Interviewer: A phenylalanine sits on a strand of the target, among valines and charged side chains. What protein does it belong to?

Designer: The acyl-coenzyme A thioesterase PaaI from an unclassified Lentisphaerota bacterium, possibly just one domain of it. All structures and changes in binding here come from computation, and none is an experimental observation.

Interviewer: The target sequence is: MPVDYEAKKAFLNENDTFAKANGIRLEVLREGYAEAVLEANENSLNGLRTIQGGAIFTVADFAFAGGANSWGEKCIAMSAGIAFVRPGTGKVLRAVAKAVNKGRRSCLFDVEVFDEQTKLVAKVSFTGFFYEK

The starting binder, a nanobody, is: DVQLQASGGGSVQAGGSLRLSCVASQNISKYNALGWYRQVPGSQRERVALILGLSIIYAGSVEGRFTISRDNAKNSIYLQMNNLKPEDSAVYYCRAAKYDDYWGQGTQVTVSS

A model of the two together, with the target as the first chain:
């Protein structure tokens, strides 16, 4: 059966309560591809009034989760490496996750996080593990 | 480095339409951000429409009236502007970006009452 990406997106957005509580949602989901948005609020900021590094990681992680679950198999992050390139300023960050490789039991994703000026804020590499059945 | 050539500006009465074109010297599929911006003298350049990844983002003032599109085969970015208003008058610049910004030379749009 083909994956219903709109239904999967809606399911993830409703059921990841941590992402939801932090103003993070998926906007695009396709095979091996996702985009997530963080709408920052006071709870998203660090002591320098820029978007907290954990919030940046979380929007990247949610985009990864969307993309990694786009094949109809349950997937969790196994490892992630993040490089913070630029402070997260403004109110909105967008994470773009793209599959680099999809194997039988694992996947590799590159995720890039952009600010409202489309400047790169962070770059994250994820590996995922397909654990169901 | 990509070079961008903007065209399609001109004078039009309020309520009219214009279509802006931007032709790139290189394959536009390598850029993660493609957009149109506008500037009136004495003001900062403002974002009008942006393609980022698969998402399209419009300024609130143009939503529903303007449509950005791309044609990868022609290395071109377009802005269809409908129901134009005098406040849309500006120089319009196209942009292509990944890590660096590349800008077109601008095309003047003038909307008269």
């Amino acid at each position: 059966m083909p994956v219903d990406y709109e239904a999967k997106k809606a399911f993830l957005n409703e059921n990841d309560t941590f992402a939801k509580a932090n103003g993070i949602r998926l906007e695009v989901l396709r095979e091996g591809y996702a985009e997530a948005v963080l709408e920052a609020n006071e709870n998203s900021l660090n002591g320098l009034r820029t978007i907290q590094g954990g919030a940046i990681f979380t929007v990247a992680d949610f985009a990864f989760a969307g993309g990694a679950n786009s094949w109809g198999e349950k997937c969790i992050a196994m490892s992630a490496g993040i490089a913070f390139v630029r402070p997260g300023t403004g109110k909105v960050l967008r994470a773009v996750a793209k599959a680099v490789n999809k194997g039988r039991r694992s996947c590799l994703f590159d995720v890039e996080v952009f600010d409202e000026q489309t400047k790169l804020v962070a770059k994250v590499s994820f590996t995922g593990f397909f654990y169901e059945k | 480095d990509v070079q961008l050539q903007a065209s399609g500006g001109g004078s039009v009465q309020a309520g009219g339409s214009l279509r802006l074109s931007c032709v790139a010297s290189q394959n536009i599929s390598k850029y993660n951000a493609l957009g149109w911006y506008r500037q009136v003298p004495g003001s900062q350049r403002e974002r009008v429409a942006l393609i980022l990844g698969l998402s399209i983002i419009y300024a609130g003032s143009v939503e529903g009236r303007f449509t950005i599109s791309r044609d990868n085969a022609k290395n071109s970015i377009y802005l269809q502007m409908n129901n134009l208003k005098p406040e849309d008058s500006a120089v319009y610049y196209c942009r292509a970006a990944k890590y660096d910004d590349y800008w077109g030379q601008g095309t003047q749009v003038t909307v008269s009452s």

Numbering runs sequentially along each chain, without an antibody scheme. What does S55T do in the binder's CDR2?

Designer: S55 has no identifiable partner, because the starting nanobody has no reliable placement on the target. The variant is predicted to bind worse. Its placement is also uncertain, so contacts offer no explanation.

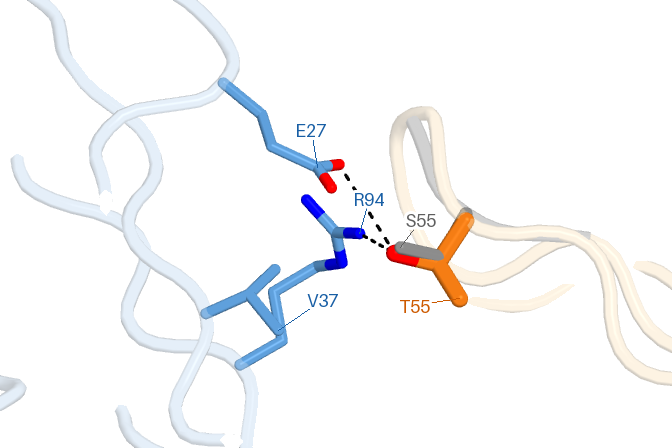
S55T near target E27, V37 and R94, with the old binder laid onto the new pose, the old side chain gray, the new one orange and target residues blue. In every panel, a dashed line is a polar contact in that particular model; the discussion ignores those that don't recur across predictions.

Interviewer: And next door, L54F?

Designer: L54 has no dependable contacts either. Computed binding goes down with phenylalanine, and the nanobody still doesn't settle on a site.

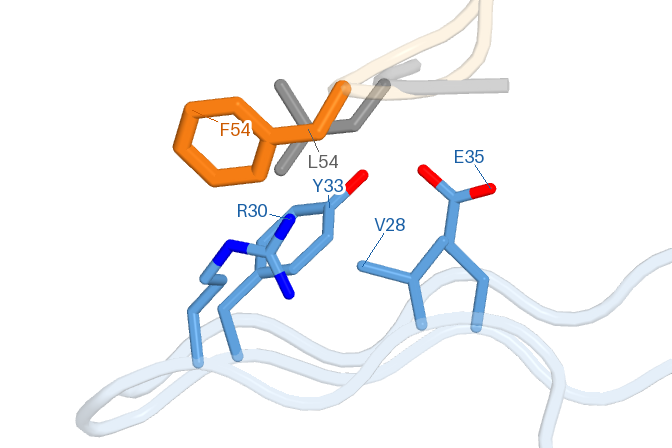
L54F with target V28, R30, Y33 and E35.

Interviewer: What about L54I?

Designer: It starts from the same unplaced leucine and scores below the starting design in the predictions. Isoleucine moves the branch closer to the backbone, but no convincing complex emerges to show why that matters.

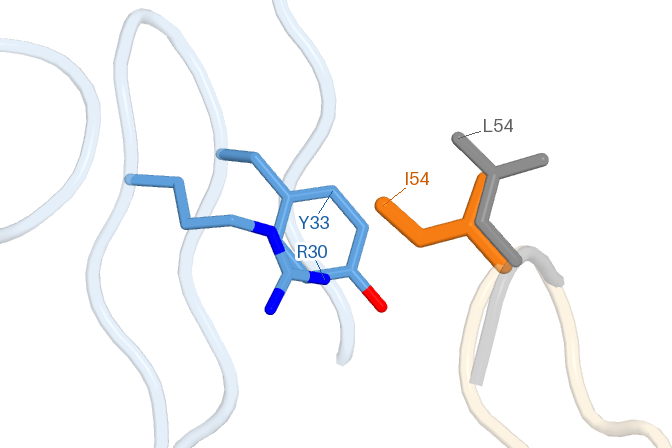
L54I near target R30 and Y33, with the old binder laid onto the new pose.

Interviewer: How does L54W fare?

Designer: Again the leucine has no known partner, and predicted affinity decreases. The pose remains too doubtful to blame any particular clash on the tryptophan.

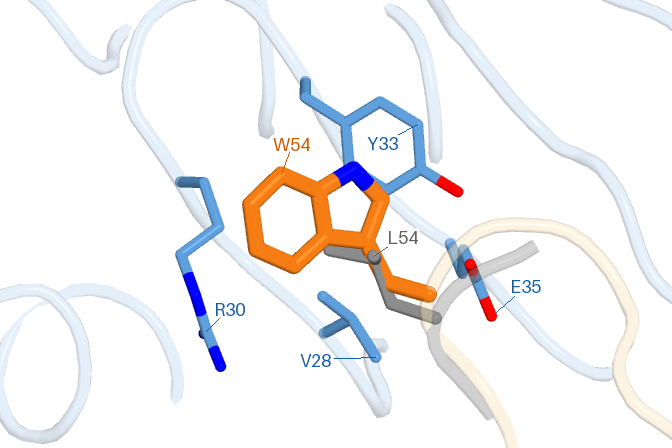
L54W with target V28, R30, Y33 and E35.

Interviewer: In CDR3, Y99K trades an aromatic ring for a positive charge.

Designer: What Y99 touches is unknown at this stage. The substitution is predicted to weaken binding, and the placement stays unresolved. The starting sequence remains our template, the best design so far, on which each variant is built.

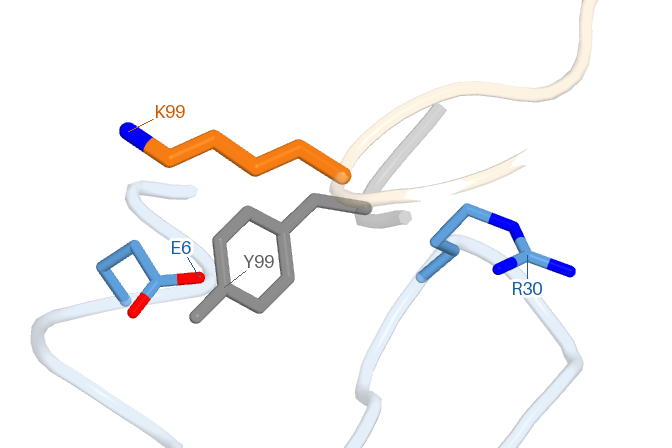
Y99K near target E6 and R30, with the old binder laid onto the new pose.

Interviewer: What happens with the binder's K98G?

Designer: This CDR3 lysine also lacks assignable contacts. Without it, the nanobody is predicted to bind far better, and K98G becomes the template. There is now a credible pose, on the target's strands around that phenylalanine, F114, and the adjoining loop from E116 to L120.

G98 itself only grazes target R86 and L120, so the gain probably comes from removing an obstacle. A long, positive side chain may be unwelcome near R86, and glycine also allows backbone shapes that other residues resist.

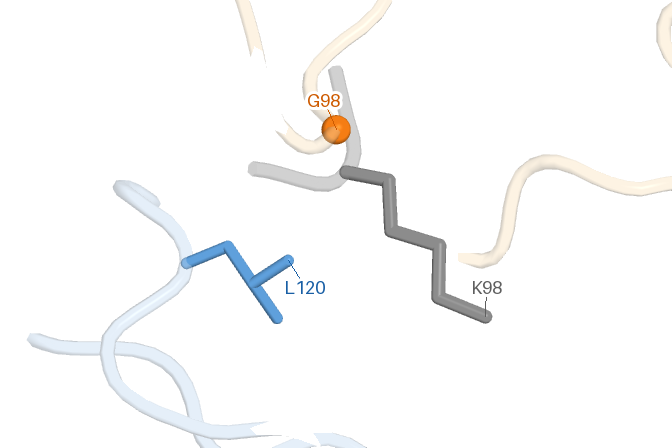
K98G beside target L120, with the old binder laid onto the new pose.

Interviewer: What about L50Y in CDR2?

Designer: L50 rests against target T118. Predicted affinity increases with tyrosine, so L50Y joins the template. Y50 leans on the same threonine, while the hydrogen bonds around it shift. Binder R47 gains one to the target's E116 backbone, and binder R95 gains one to T118 while releasing the Q117 backbone. Binder S55 loses its bonds to target E35. The larger ring may seat the target's loop more favorably, at some cost elsewhere.

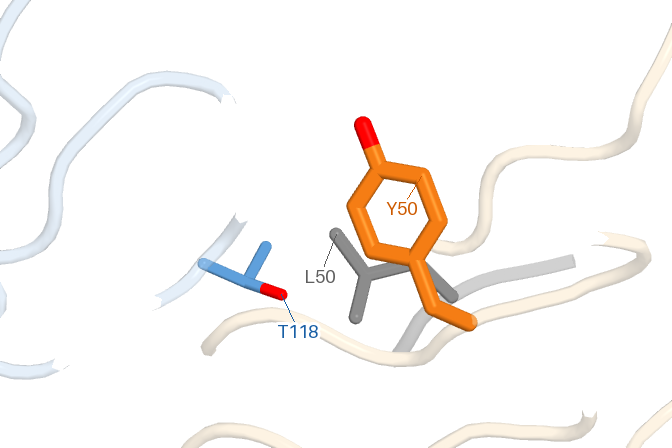
L50Y with target T118.

Interviewer: D100N removes a negative charge from CDR3. Does that matter?

Designer: D100 makes only glancing contact with target R86. Computed binding is essentially unchanged, and the template stays as it is. N100 brushes the arginine just as lightly, which suggests that the aspartate's charge contributes little there.

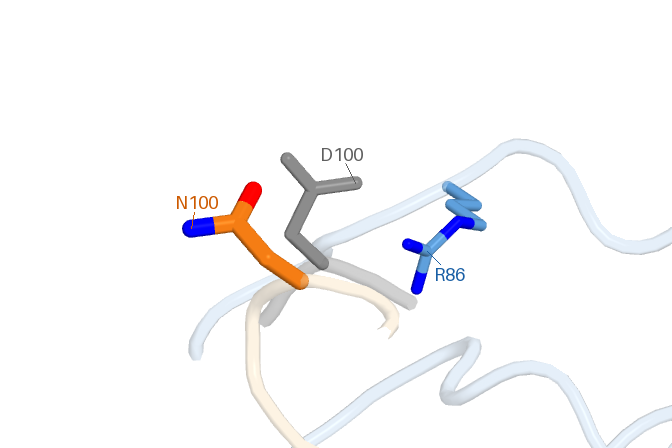
D100N with target R86.

Interviewer: And L52Y, in CDR2?

Designer: L52 nestles against target R94, F114 and T118. The variant is predicted to bind far worse, and the model can no longer place it reliably. Leucine probably fits a confined spot between the phenylalanine ring and the greasy stem of the arginine, where a long, rigid tyrosine has too little room.

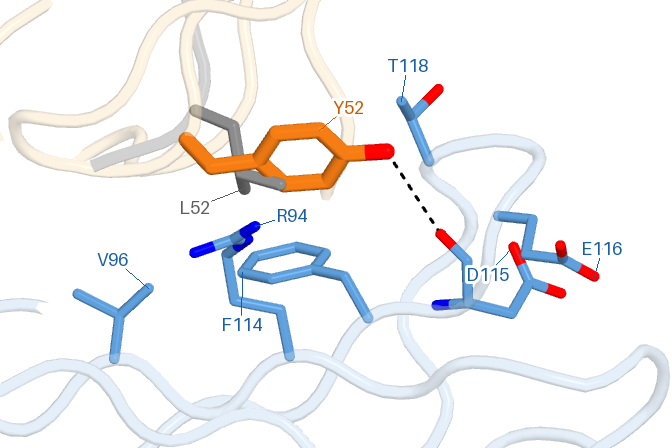
L52Y with target R94, V96, F114, D115, E116 and T118.

Interviewer: Now that the template has a pose, what does L54Y do?

Designer: L54 lies against target Y33, and its backbone hydrogen-bonds to target Y33 and E35. Tyrosine scores below the template in the predictions. It reaches target V28 and keeps both the Y33 packing and the E35 bond, but the backbone bond to Y33 disappears. The ring may pull the binder's main chain out of alignment, and the extra surface apparently doesn't compensate.

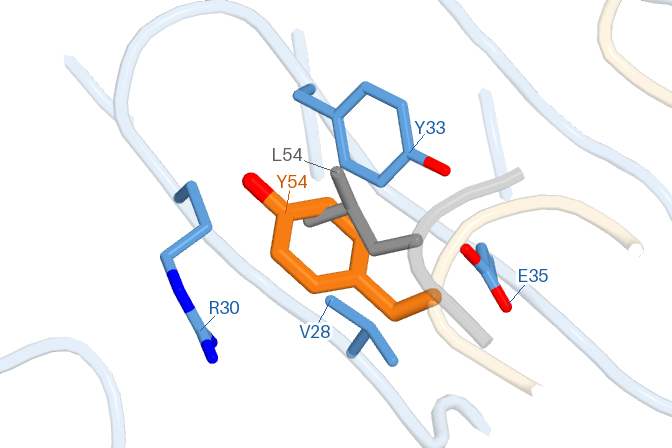
L54Y with target V28, R30, Y33 and E35.

Interviewer: How about Y99D?

Designer: Binder Y99 lies across target V85 and K123, with its backbone hydrogen-bonded to target R86. Computed binding goes down, so the tyrosine stays. D99 forms a salt bridge with K123, and binder R95 regains the target's Q117 backbone, but position 99 gives up its packing and its bond to R86. An exposed ion pair competes with water and is probably worth less than the ring's broad contact. The earlier Y99K also removes that ring, though it has no pose to compare.

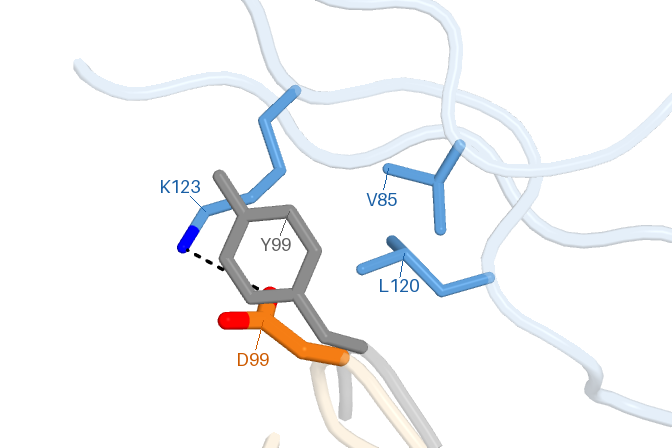
Y99D with target V85, L120 and K123.

Interviewer: What comes of S55T+I57E+A97S+D100N?

Designer: In CDR2, S55 only skims target E35, and I57 has no lasting contact. In CDR3, A97 lightly touches target F114 and T118, and D100 grazes R86. Together the substitutions are predicted to strengthen binding, and all four enter the template.

T55 hydrogen-bonds to E35 and rests against target R94, while S97 hydrogen-bonds to the T118 backbone. E57 stays clear of the target, and N100 remains marginal. Binder L52 also picks up target V96, and binder R95 bonds to the Q117 backbone again.

The hydroxyls at 55 and 97 are plausible contributors, but neither is isolated on this template. D100N alone is neutral, and S55T alone lowers predicted affinity in the unplaced starting design, so the credit belongs to the set.

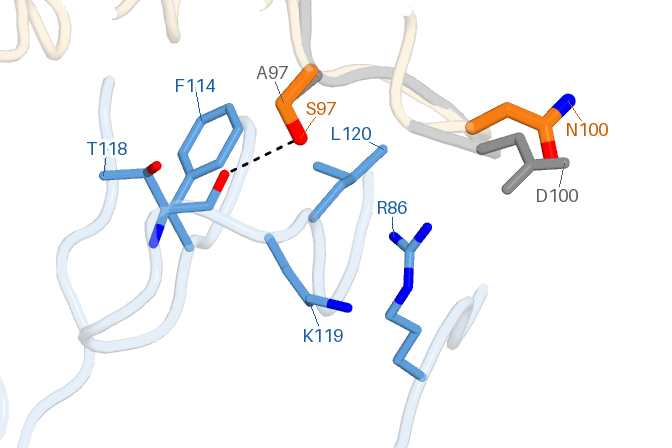
A97S and D100N with target R86, F114, T118, K119 and L120.

Interviewer: What does R95L do in CDR3?

Designer: R95 hydrogen-bonds to the backbone of target Q117 and T118, and to the T118 side chain. Predicted affinity decreases sharply. L95 makes no persistent contact, and binder L52 slips off target V96, although binder D101 gains some packing against target K119. Arginine's reach and hydrogen-bond donors seem to fasten the target's loop, and a leucine side chain supplies neither.

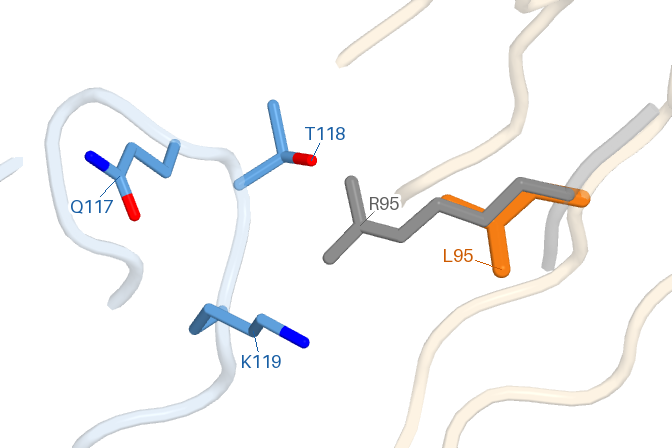
R95L with target Q117, T118 and K119.

Interviewer: And the combination N32S+Y50F+L54F+G98N?

Designer: N32, in CDR1, sits against target V96 and F114 and hydrogen-bonds to the target's K98 and E112. Binder Y50 rests on T118, L54 has its Y33 packing and backbone bonds to Y33 and E35, and G98 skims R86 and L120. This variant is predicted to bind far worse than the template.

S32 keeps the hydrogen bonds and F114 but loses V96. F50 still meets T118. F54 behaves like the earlier tyrosine, reaching V28 while losing the backbone bond to Y33. Binder N98 only brushes target E112 and L120. Elsewhere, binder Y99 gains contact with L120, and binder S97 loses its bond to the T118 backbone.

A ring at 54 and a side chain at 98 are both suspects given the earlier variants, but the loss can't be assigned to one substitution.

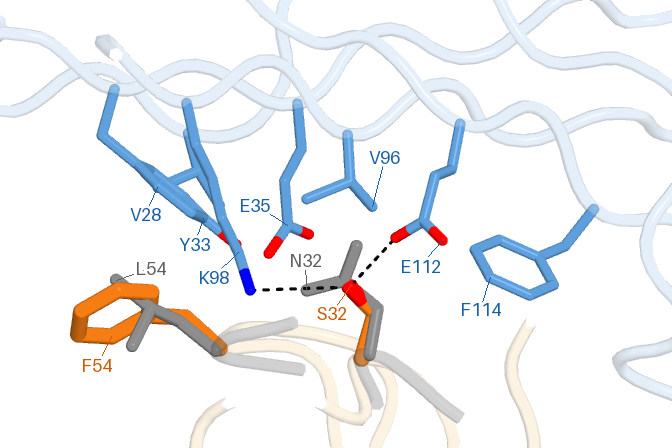
N32S and L54F with target V28, Y33, E35, V96, K98, E112 and F114.

Interviewer: What about L52I, which changes shape without changing size?

Designer: In this template, L52 is cradled by target R94, V96 and F114. Isoleucine is predicted to weaken binding. It keeps R94 and F114 but trades V96 for T118. Binder Y37 gains a hydrogen bond to the target's Q117 backbone, while binder R95 loses the T118 backbone and binder D101 loses its salt bridge with target K119. Taken with L52Y, this suggests a spot that selects for leucine's shape as well as its hydrophobicity.

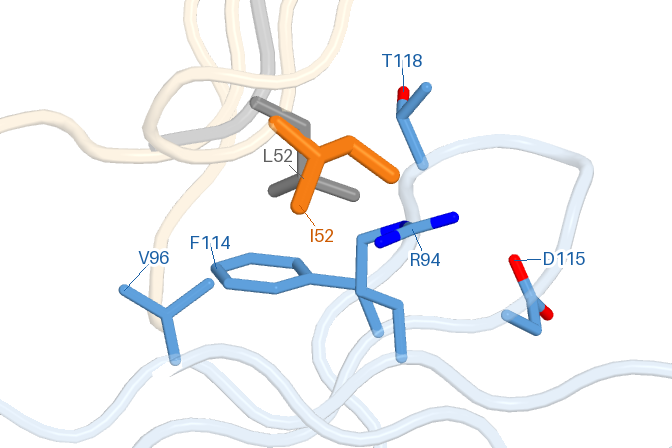
L52I with target R94, V96, F114, D115 and T118.

Interviewer: Which design comes out best overall?

Designer: The one carrying L50Y+S55T+I57E+A97S+K98G+D100N. It is predicted to bind far better than the start, with a confidently modelled interface.

Its sequence is: DVQLQASGGGSVQAGGSLRLSCVASQNISKYNALGWYRQVPGSQRERVAYILGLTIEYAGSVEGRFTISRDNAKNSIYLQMNNLKPEDSAVYYCRASGYNDYWGQGTQVTVSS

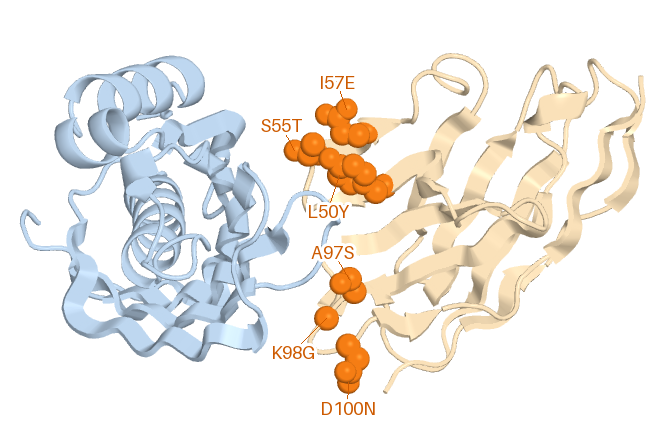
The whole final complex, with the target pale blue, the binder pale orange and side chains that differ from the start as orange spheres.

Interviewer: So what does this target want from a binder?

Designer: The predictions favor compact side chains around target F114. Leucine at binder position 52 covers it along with R94 and V96. Binder A33 and N32 also lie against the ring, with the asparagine hydrogen-bonding to target K98 and E112.

The target's loop from E116 to K119 takes mostly polar partners. Arginine at binder position 95 matters most among those tested, supported by binder R47, S97 and D101, with tyrosine at 50 against T118.

Around the edges, the predictions favor leucine at 54 with its backbone bonded to target Y33 and E35, tyrosine at 99 against V85, and glycine at 98. Threonine at 55 suits E35 and R94, though its benefit appears only in combination. Positions 57 and 100 contribute little direct contact.

They disfavor lysine at 98, tyrosine or isoleucine at 52, aromatic rings at 54, a charge in place of the ring at 99, and a hydrophobic replacement such as leucine for the arginine at 95.